A glycine sits midway along a strand of the target, a PD-(D/E)XK nuclease superfamily protein from Eubacterium. Flanked by isoleucine and valine, it belongs to the stretch of backbone against which a 91-residue minibinder lays its own first strand. All structures and effects on binding described here come from computation, not measurement.

Target sequence: MVRFLGLTFGGRYKELIGVSVPKKQLYTKYLEKQGIDYARYNSKQWQPDEAFINFKNKTAYIIEKKFQNCSGSVDEKFPGCHFKKLEYKKLFAPLNYNIEYIYVFNDWFLQHQYRDTLEYIKRMGCHYFFNEIPLDFLNL

Starting binder: QNEDMTFKFKADGRVVLISESFFEKLVENGVFDEDDDDEVDEVLDKMVELADSNPKRRSFSFEFNGARVEFEAVRKKNFLSLSERSIEKIR

Predicted structure:
Amino acid sequence: MVRFLGLTFGGRYKELIGVSVPKKQLYTKYLEKQGIDYARYNSKQWQPDEAFINFKNKTAYIIEKKFQNCSGSVDEKFPGCHFKKLEYKKLFAPLNYNIEYIYVFNDWFLQHQYRDTLEYIKRMGCHYFFNEIPLDFLNL
Amino acid sequence: QNEDMTFKFKADGRVVLISESFFEKLVENGVFDEDDDDEVDEVLDKMVELADSNPKRRSFSFEFNGARVEFEAVRKKNFLSLSERSIEKIR
Repeated sequence: MVRFLGLTFGGRYKELIGVSVPKKQLYTKYLEKQGIDYARYNSKQWQPDEAFINFKNKTAYIIEKKFQNCSGSVDEKFPGCHFKKLEYKKLFAPLNYNIEYIYVFNDWFLQHQYRDTLEYIKRMGCHYFFNEIPLDFLNL
Repeated sequence: QNEDMTFKFKADGRVVLISESFFEKLVENGVFDEDDDDEVDEVLDKMVELADSNPKRRSFSFEFNGARVEFEAVRKKNFLSLSERSIEKIR
């Protein structure tokens, strides 16, 4: 059964704003139902921690949660945010959706050593927030 | 991770979150027909009305279309998250 009722609700019920899908459900519960086969566009099936698909403003918010409690090298992956944003844009372009790419960090990343990396995320047209994303940013 | 898909509604002036699994159980128990937007709207508005009228309570119950629904409402900054406690057909 189609669990995602966006077409029915989006066409009839004005109060449905959107849906959030975790990980591979972006494909199995949304993109495939919209007729999008990722392999026609991308060489890899990128899986976000969460995708919030807002039907009202036609924007898919790709959310990556990065919670760390000790030193590591996970920050080496953060500059790739723009590349991943472009990868998701290819999937959603047939549906006329915009993409926002967002990191949600814990307080570990407030340390001074991450300041240049955080600035670069913003410069690449991506976003980050600490602990939670403001609802008004998601147009909720 | 086996997190559930969630729907985000605007109901009775609130942003309301409901999981796919709870929504499907409401349908499976006949509380509403998923293709009847008036029934879906009425049930969601009822749950929000119950939670807003009793802001100190977390658990609620109501009957609709021959089923008894018990649910919880978790109040966050700007939204209301609705989750299942039980759904039982009456008789």

Binder residues 6 to 10 run antiparallel to target Glu15 through Ser20, passing Gly18. The binder's first two helices lie near the target's N-terminal region, and its Val15 and Asn78 touch the target's C-terminal leucines. Each variant is made from, and compared with, the best design so far, called the template. Mutations always refer to the binder.

Predicted binding after F9P is greatly reduced. Binder Phe9, in the pairing strand, packs against target Phe9 and Leu16, whereas the proline variant has no reliable docked structure. Proline removes the aromatic ring, lacks a backbone NH and fits poorly in a regular strand, so it probably harms both packing and pairing.

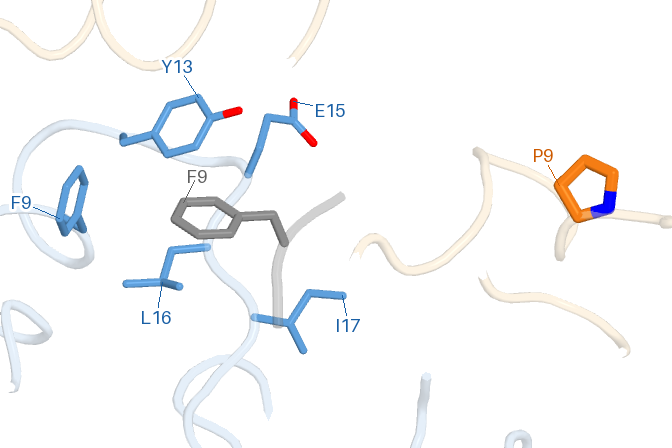
F9P overlaid on the template's pose near target Phe9 and Leu16, with the old side chain gray, the new one orange and target residues blue. Throughout, dashed lines are the polar contacts of just the one model drawn; the text counts only contacts that most of the models share.

By the model's reckoning, V15F is a weaker binder than the template. Val15, on the binder's second strand, rests against target Leu140, and with phenylalanine the complex becomes uncertain. Both side chains are hydrophobic, so the ring may simply be too bulky here.

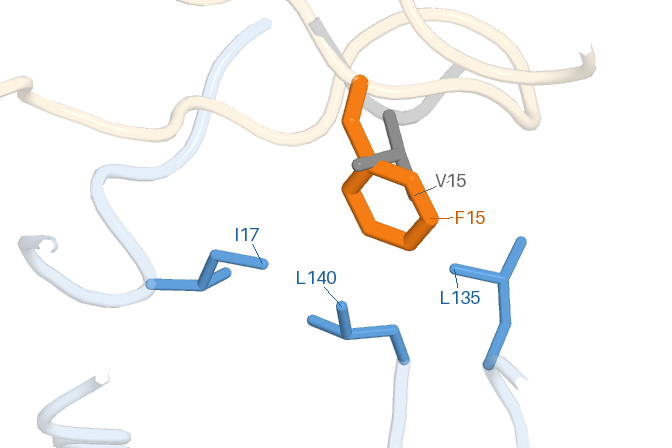
V15F beside target Ile17, Leu135 and Leu140.

Introducing E20D+E24P+F79I sharply decreases the expected affinity. In the binder's first helix, Glu20 forms a salt bridge with target Lys29 and Glu24 lies against Arg3, while Phe79 has no lasting contact. The variant cannot be placed with confidence. A helix-breaking proline and a shorter acid are both plausible causes, but their effects cannot be separated.

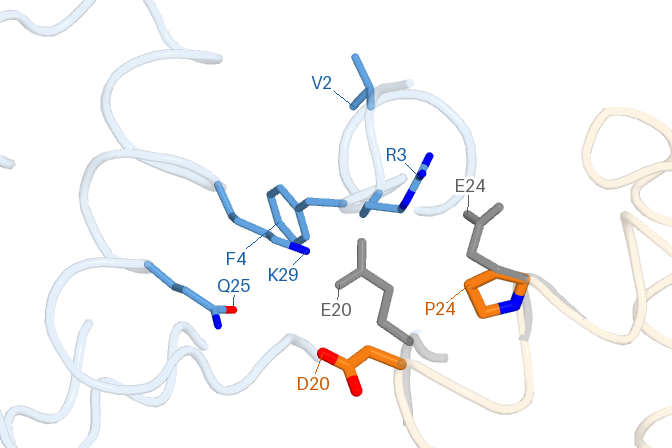
E20D+E24P overlaid on the template's pose, with target Arg3 and Lys29.

For Q1N+V15A+F79W, the computed consequence for complex formation is a loss, and no dependable pose emerges. Of the original binder residues, only Val15 touches the target steadily, at Leu140. Alanine could leave a gap there, although the larger tryptophan or the altered N-terminus may also matter.

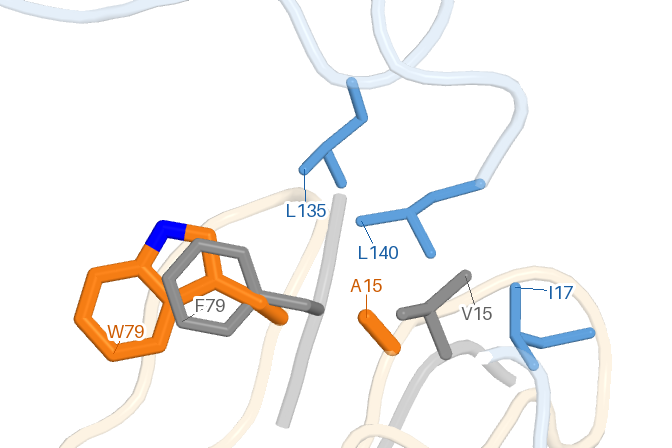
V15A+F79W near target Ile17, Leu135 and Leu140.

The affinity predicted for K8Q+V15A+E20I trails that of the template. Binder Lys8 pairs its backbone with target Ile17 and Gly18, hydrogen bonds to Ser20 and packs against Phe52. The variant, whose placement is unresolved, changes this residue while also shrinking Val15 and removing the charge facing target Lys29. V15A has now appeared in two weaker variants, but never alone.

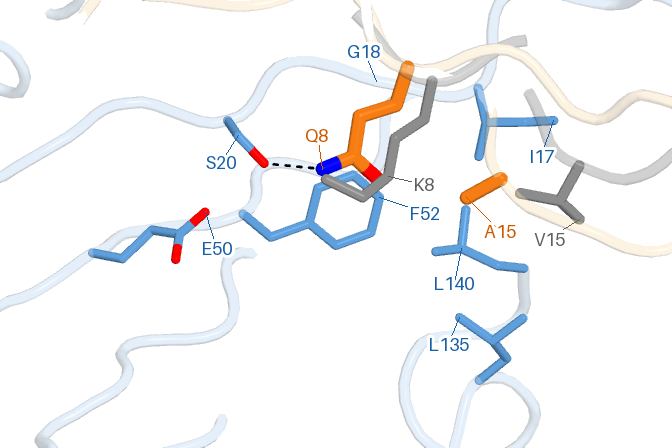
K8Q+V15A with target Gly18, Ser20, Phe52 and Leu140.

Modelled binding after A11R is essentially unchanged. Ala11, at the end of the binder's pairing strand, only grazes target Tyr13. Arginine instead packs against Glu15 and forms a salt bridge with it. An ion pair at the rim may earn little, because both charges are already well served by water. The template keeps alanine.

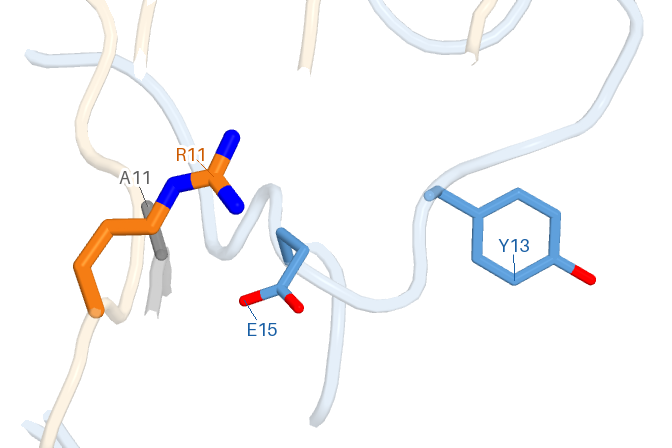
A11R beside target Tyr13 and Glu15.

In the model, D37I binds about as well as the template. Asp37, in the binder's second helix, has no persistent target contact. Isoleucine reaches target Gly6, but binder Val40 loses its packing against target Phe9. The two changes may cancel, and the mutation is not kept.

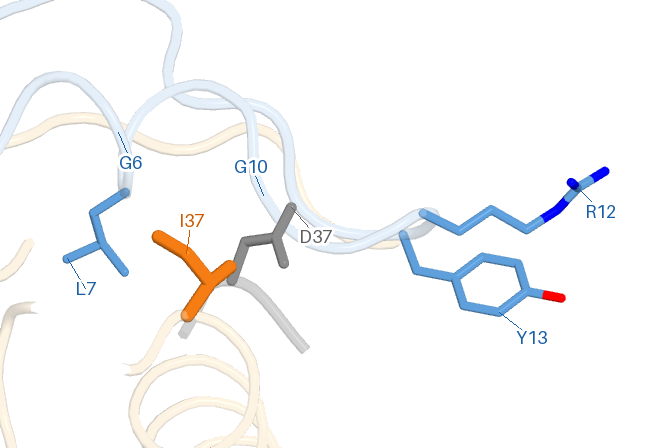
D37I near target Gly6, Leu7 and Tyr13.

Introducing D4N lowers the predicted affinity. Asp4, in the binder's N-terminal loop, merely brushes target Pro22, yet the asparagine variant has no trustworthy pose. The contacts do not explain this. Since the two side chains are nearly the same shape, the negative charge may matter.

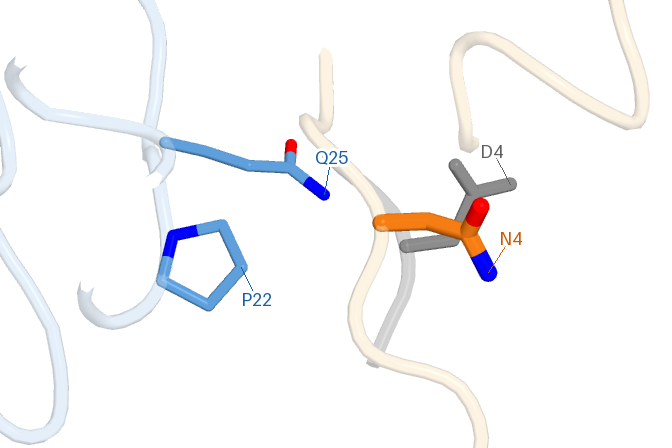
D4N next to target Pro22 and Gln25.

K8F brings a predicted gain in complex formation and becomes the template. Phenylalanine keeps the backbone hydrogen bonds to target Ile17 and Gly18. It gives up lysine's hydrogen bond to Ser20, but packs across Gly18, Val19, Ser20, Phe52 and Leu140. Glycine has no side chain, so it probably leaves a shallow floor that a flat ring can cover, with hydrophobic neighbours alongside.

The surroundings adjust too. Binder Ala11 now meets target Lys14, Lys76 forms a salt bridge with Glu132, and Phe79 packs against Leu140. Binder Val15 and Asn78 let go of target Leu140 and Leu135, respectively.

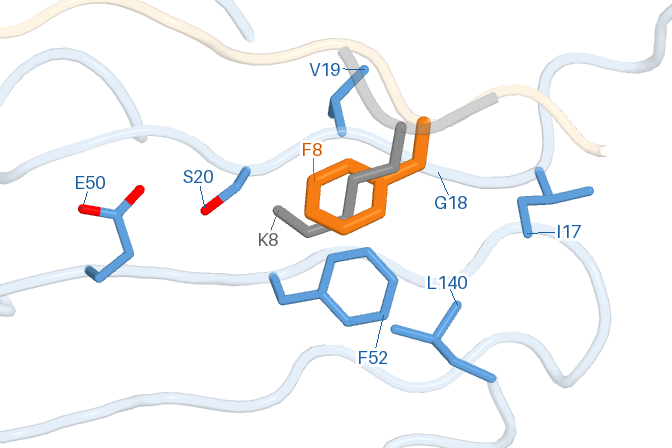
K8F among target Gly18, Val19, Ser20, Phe52 and Leu140.

The expected affinity of E34D roughly equals that of the template. Binder Glu34 sits in a loop and skims target Leu7, and aspartate skims both Leu7 and Thr8. Elsewhere, binder Phe7 gains a contact with target Phe9. Keeping the charge at such a loose contact seems to change little, and Glu34 stays.

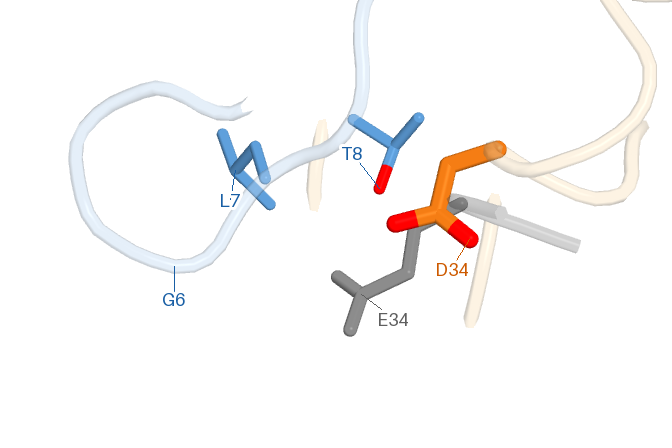
E34D beside target Gly6, Leu7 and Thr8.

Computed binding after K10M falls steeply. Binder Lys10 pairs its backbone with target Glu15 and lays its side chain against Ile17, while the methionine variant finds no convincing pose. Methionine could in principle do both jobs, so those contacts do not account for the loss. Lysine's charge may be useful near the acidic Glu15, although no salt bridge is seen.

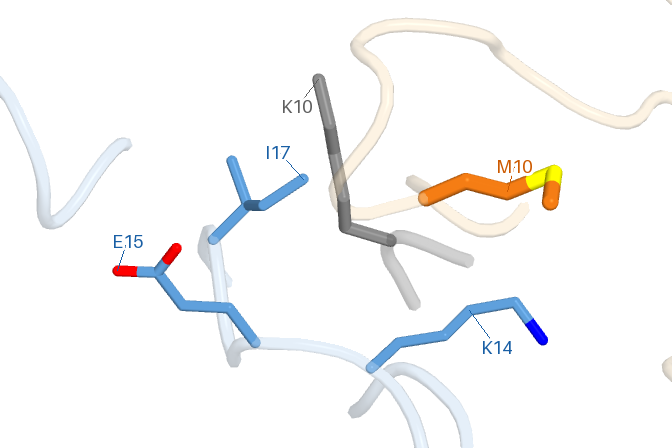
K10M with target Lys14, Glu15 and Ile17.

The model rates M5Q+T6S+E34A a much weaker binder than the template. Binder Met5 packs against target Val19, Val21 and Lys29, but glutamine keeps only Val21. Ser6 preserves threonine's backbone pairing with target Ser20, and Ala34 loses the faint touch on Leu7. Binder Glu20 and Phe79 lose their packing on Lys29 and Leu140, while Val15 regains Leu140. A polar amide on a hydrophobic patch is a likely cost, as is serine's lower strand preference, but neither is isolated.

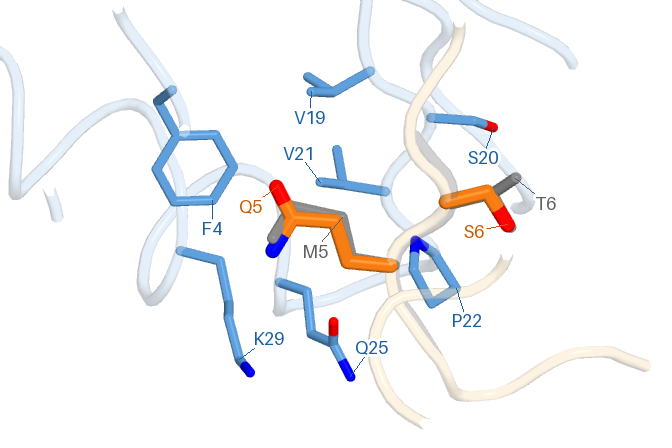
M5Q+T6S near target Val19, Ser20, Val21 and Lys29.

Introducing D4E+D33S+D37E increases the predicted affinity, and all three mutations pass into the template. Binder Glu4 brushes target Ser20, Pro22 and Gln25 just as aspartate does, and position 33 stays off the target. Asp37, which in the preceding template packs against target Thr8 and Gly10, gives way to a glutamate that only grazes Thr8.

The new contacts arise elsewhere: binder Phe23 and Glu34 both pack against target Val2, while Lys10 leaves Ile17 and Leu44 leaves Lys14. The benefit may come from a better fit around the target's N-terminus, but no single mutation can take the credit.

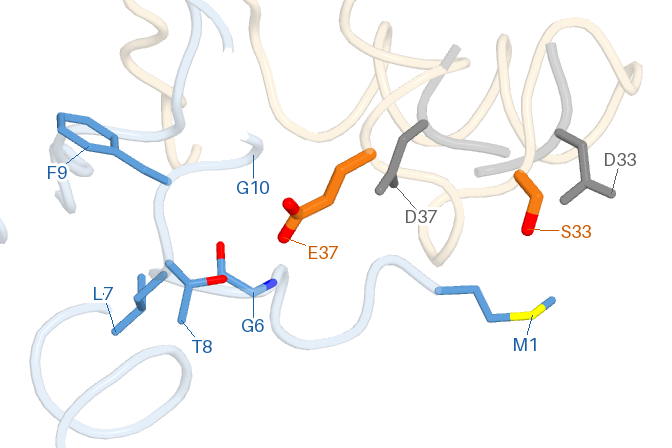
D33S+D37E near target Met1, Thr8 and Gly10.

D41A makes no appreciable difference to modelled complex formation. In this template, neither aspartate nor alanine at this position in the binder's second helix touches the target steadily. Binder Phe7 picks up a contact with target Phe4 to no evident benefit, and Asp41 remains.

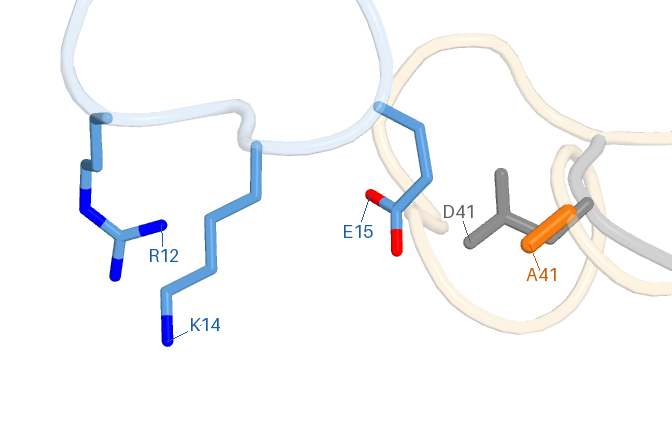
D41A with target Arg12, Lys14 and Glu15.

The affinity computed for S53A is about level with the template's. This position lies farther along the same helix, away from the target with either side chain. Alanine generally suits helices, but any such advantage does not show, and serine is retained.

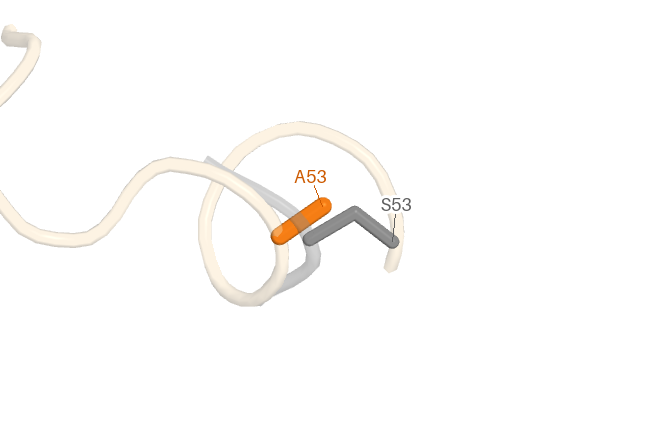
S53A, with no target residue close enough to be drawn.

Predicted binding after N78K stays about the same. Asparagine and lysine in this binder loop both make only glancing contact with target Leu140, which offers a positive side chain little. Binder Glu37 gains a hydrogen bond involving backbone at target Tyr13, but the template is left as it is.

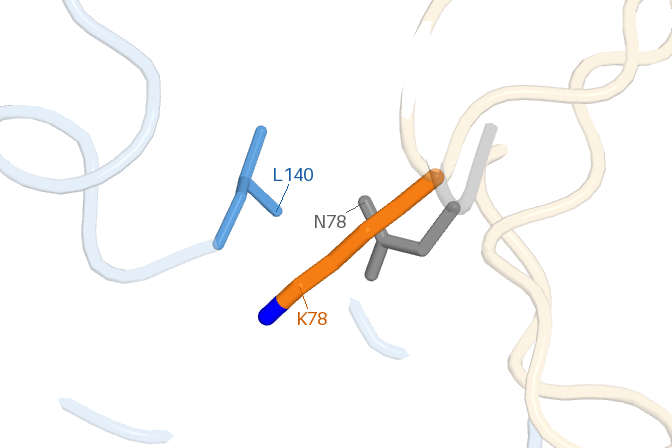
N78K beside target Leu140.

By the model's estimate, F8L+E20R+E37Q binds far more weakly than the template. Binder Leu8 keeps the backbone pairing and most of the ring's contacts but misses target Leu140. Arg20 replaces the salt bridge to target Lys29 with a close approach of like charges, and Gln37 only skims Met1, Thr8 and Phe9.

The pose shifts. Binder Met5, Phe9 and Lys10 gain packing on target Phe4, Phe9 and Ile17, respectively, while Phe23 and Glu34 leave Val2, and Glu34 also leaves Arg3. Repulsion and the missing ring may both contribute.

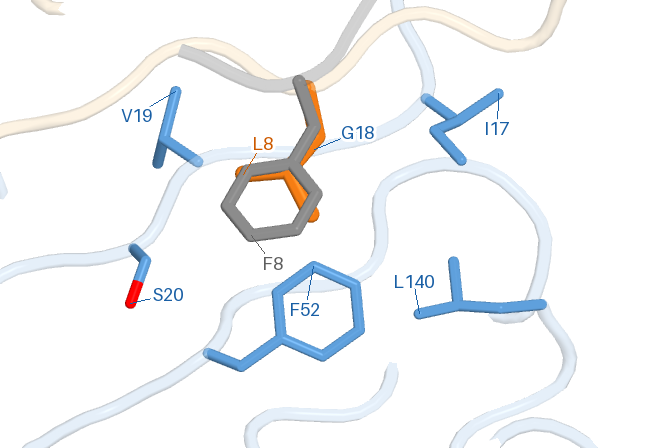
F8L with target Gly18, Phe52 and Leu140.

Introducing E3P+F8L+D45Y greatly decreases the expected affinity. Binder Pro3 retains the backbone hydrogen bond to target Gln25 but cannot replace glutamate's salt bridge with Lys23. Here Leu8 reaches target Ile17 and Leu140 but not Ser20, and position 45 remains out of contact. Binder Val15 gains Leu140, while the Phe23 and Glu34 contacts with Val2 and the Lys76 bridge to Glu132 disappear. Both Leu8 variants fare badly, which suggests that leucine is a poor stand-in for the ring, though each also breaks a salt bridge directly.

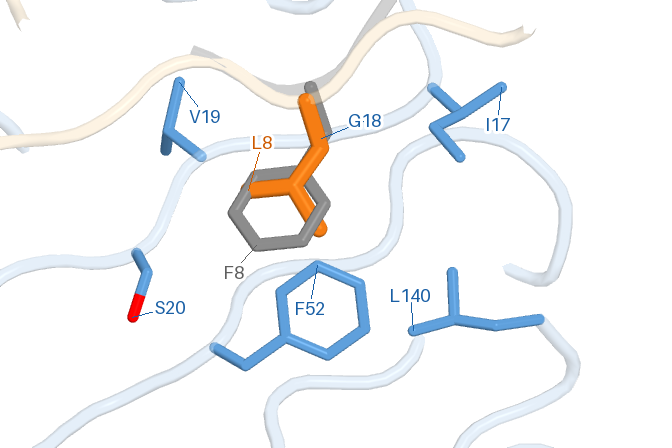
F8L among target Ile17, Gly18, Val19, Phe52 and Leu140.

For Q1K+T6F+F23K, the predicted effect on complex formation is a large loss, with no credible pose. In the template, binder Gln1 lies against target Glu50, Thr6 pairs with Ser20, and Phe23 packs against Val2. Lysine at 23 puts a charge in place of a hydrophobic contact, close to target Arg3, and a ring at 6 may crowd the paired strands. The blame cannot be divided among the three.

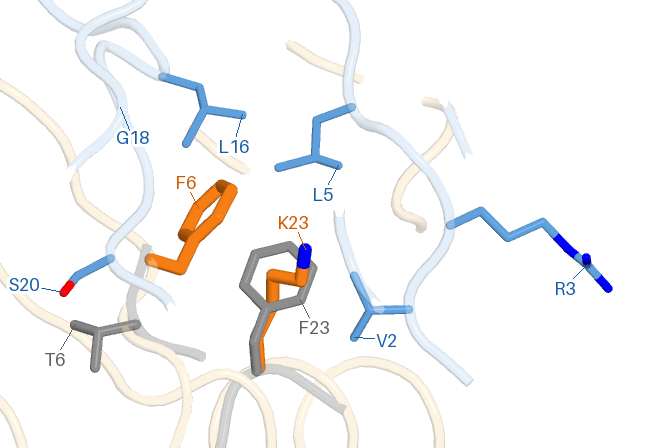
T6F+F23K overlaid on the template's pose, with target Val2, Arg3 and Ser20.

The best design overall carries D4E+K8F+D33S+D37E. It is predicted to bind far better than the starting design, and its interface is modelled with confidence.

Final binder: QNEEMTFFFKADGRVVLISESFFEKLVENGVFSEDDEDEVDEVLDKMVELADSNPKRRSFSFEFNGARVEFEAVRKKNFLSLSERSIEKIR

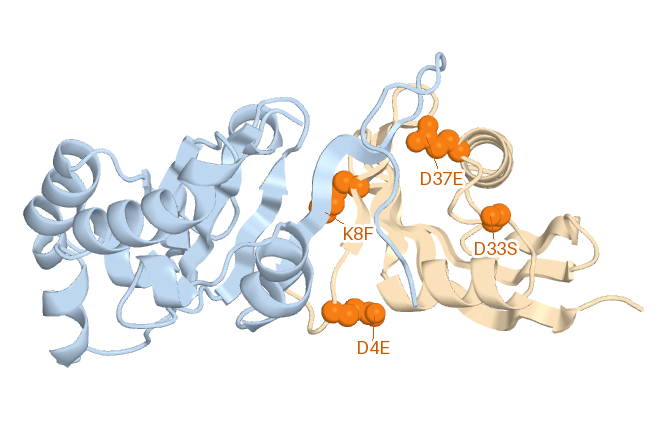
The whole final complex, with the target pale blue, the binder pale orange and side chains that differ from the start as orange spheres.

The predictions favor a binder that pairs an unbroken strand with target Glu15 through Ser20, using the backbone of positions 6, 8 and 10. The clearest side-chain preference is for phenylalanine at 8, covering target Gly18 and reaching Phe52 and Leu140. Around it, the best design places hydrophobic residues: Met5 on target Val19 and Val21, Phe7 on Leu16 and Val19, Phe9 on Leu16, a compact Val15 on Ile17, Phe23 on Val2, and Phe79 on Leu135 and Leu140.

At the edges, the predictions favor keeping lysine at binder position 10 and an acid at 4, although the reasons are unclear. Binder Glu3, Glu20 and Lys76 complement target Lys23, Lys29 and Glu132, while Glu24 and Glu34 hydrogen bond to the target's N-terminal backbone. None of these pairings is tested by removing it alone.

The single mutations argue against proline in the pairing strand, a bulky ring at 15 and loss of the charge at 4 or 10. Less directly, the combined ones argue against leucine at 8, polar residues at 5 or 23, proline in the first helix and a positive charge facing target Lys29. An extra salt bridge from position 11, or lone changes to loosely engaged positions such as 41, 53 and 78, bring no predicted gain.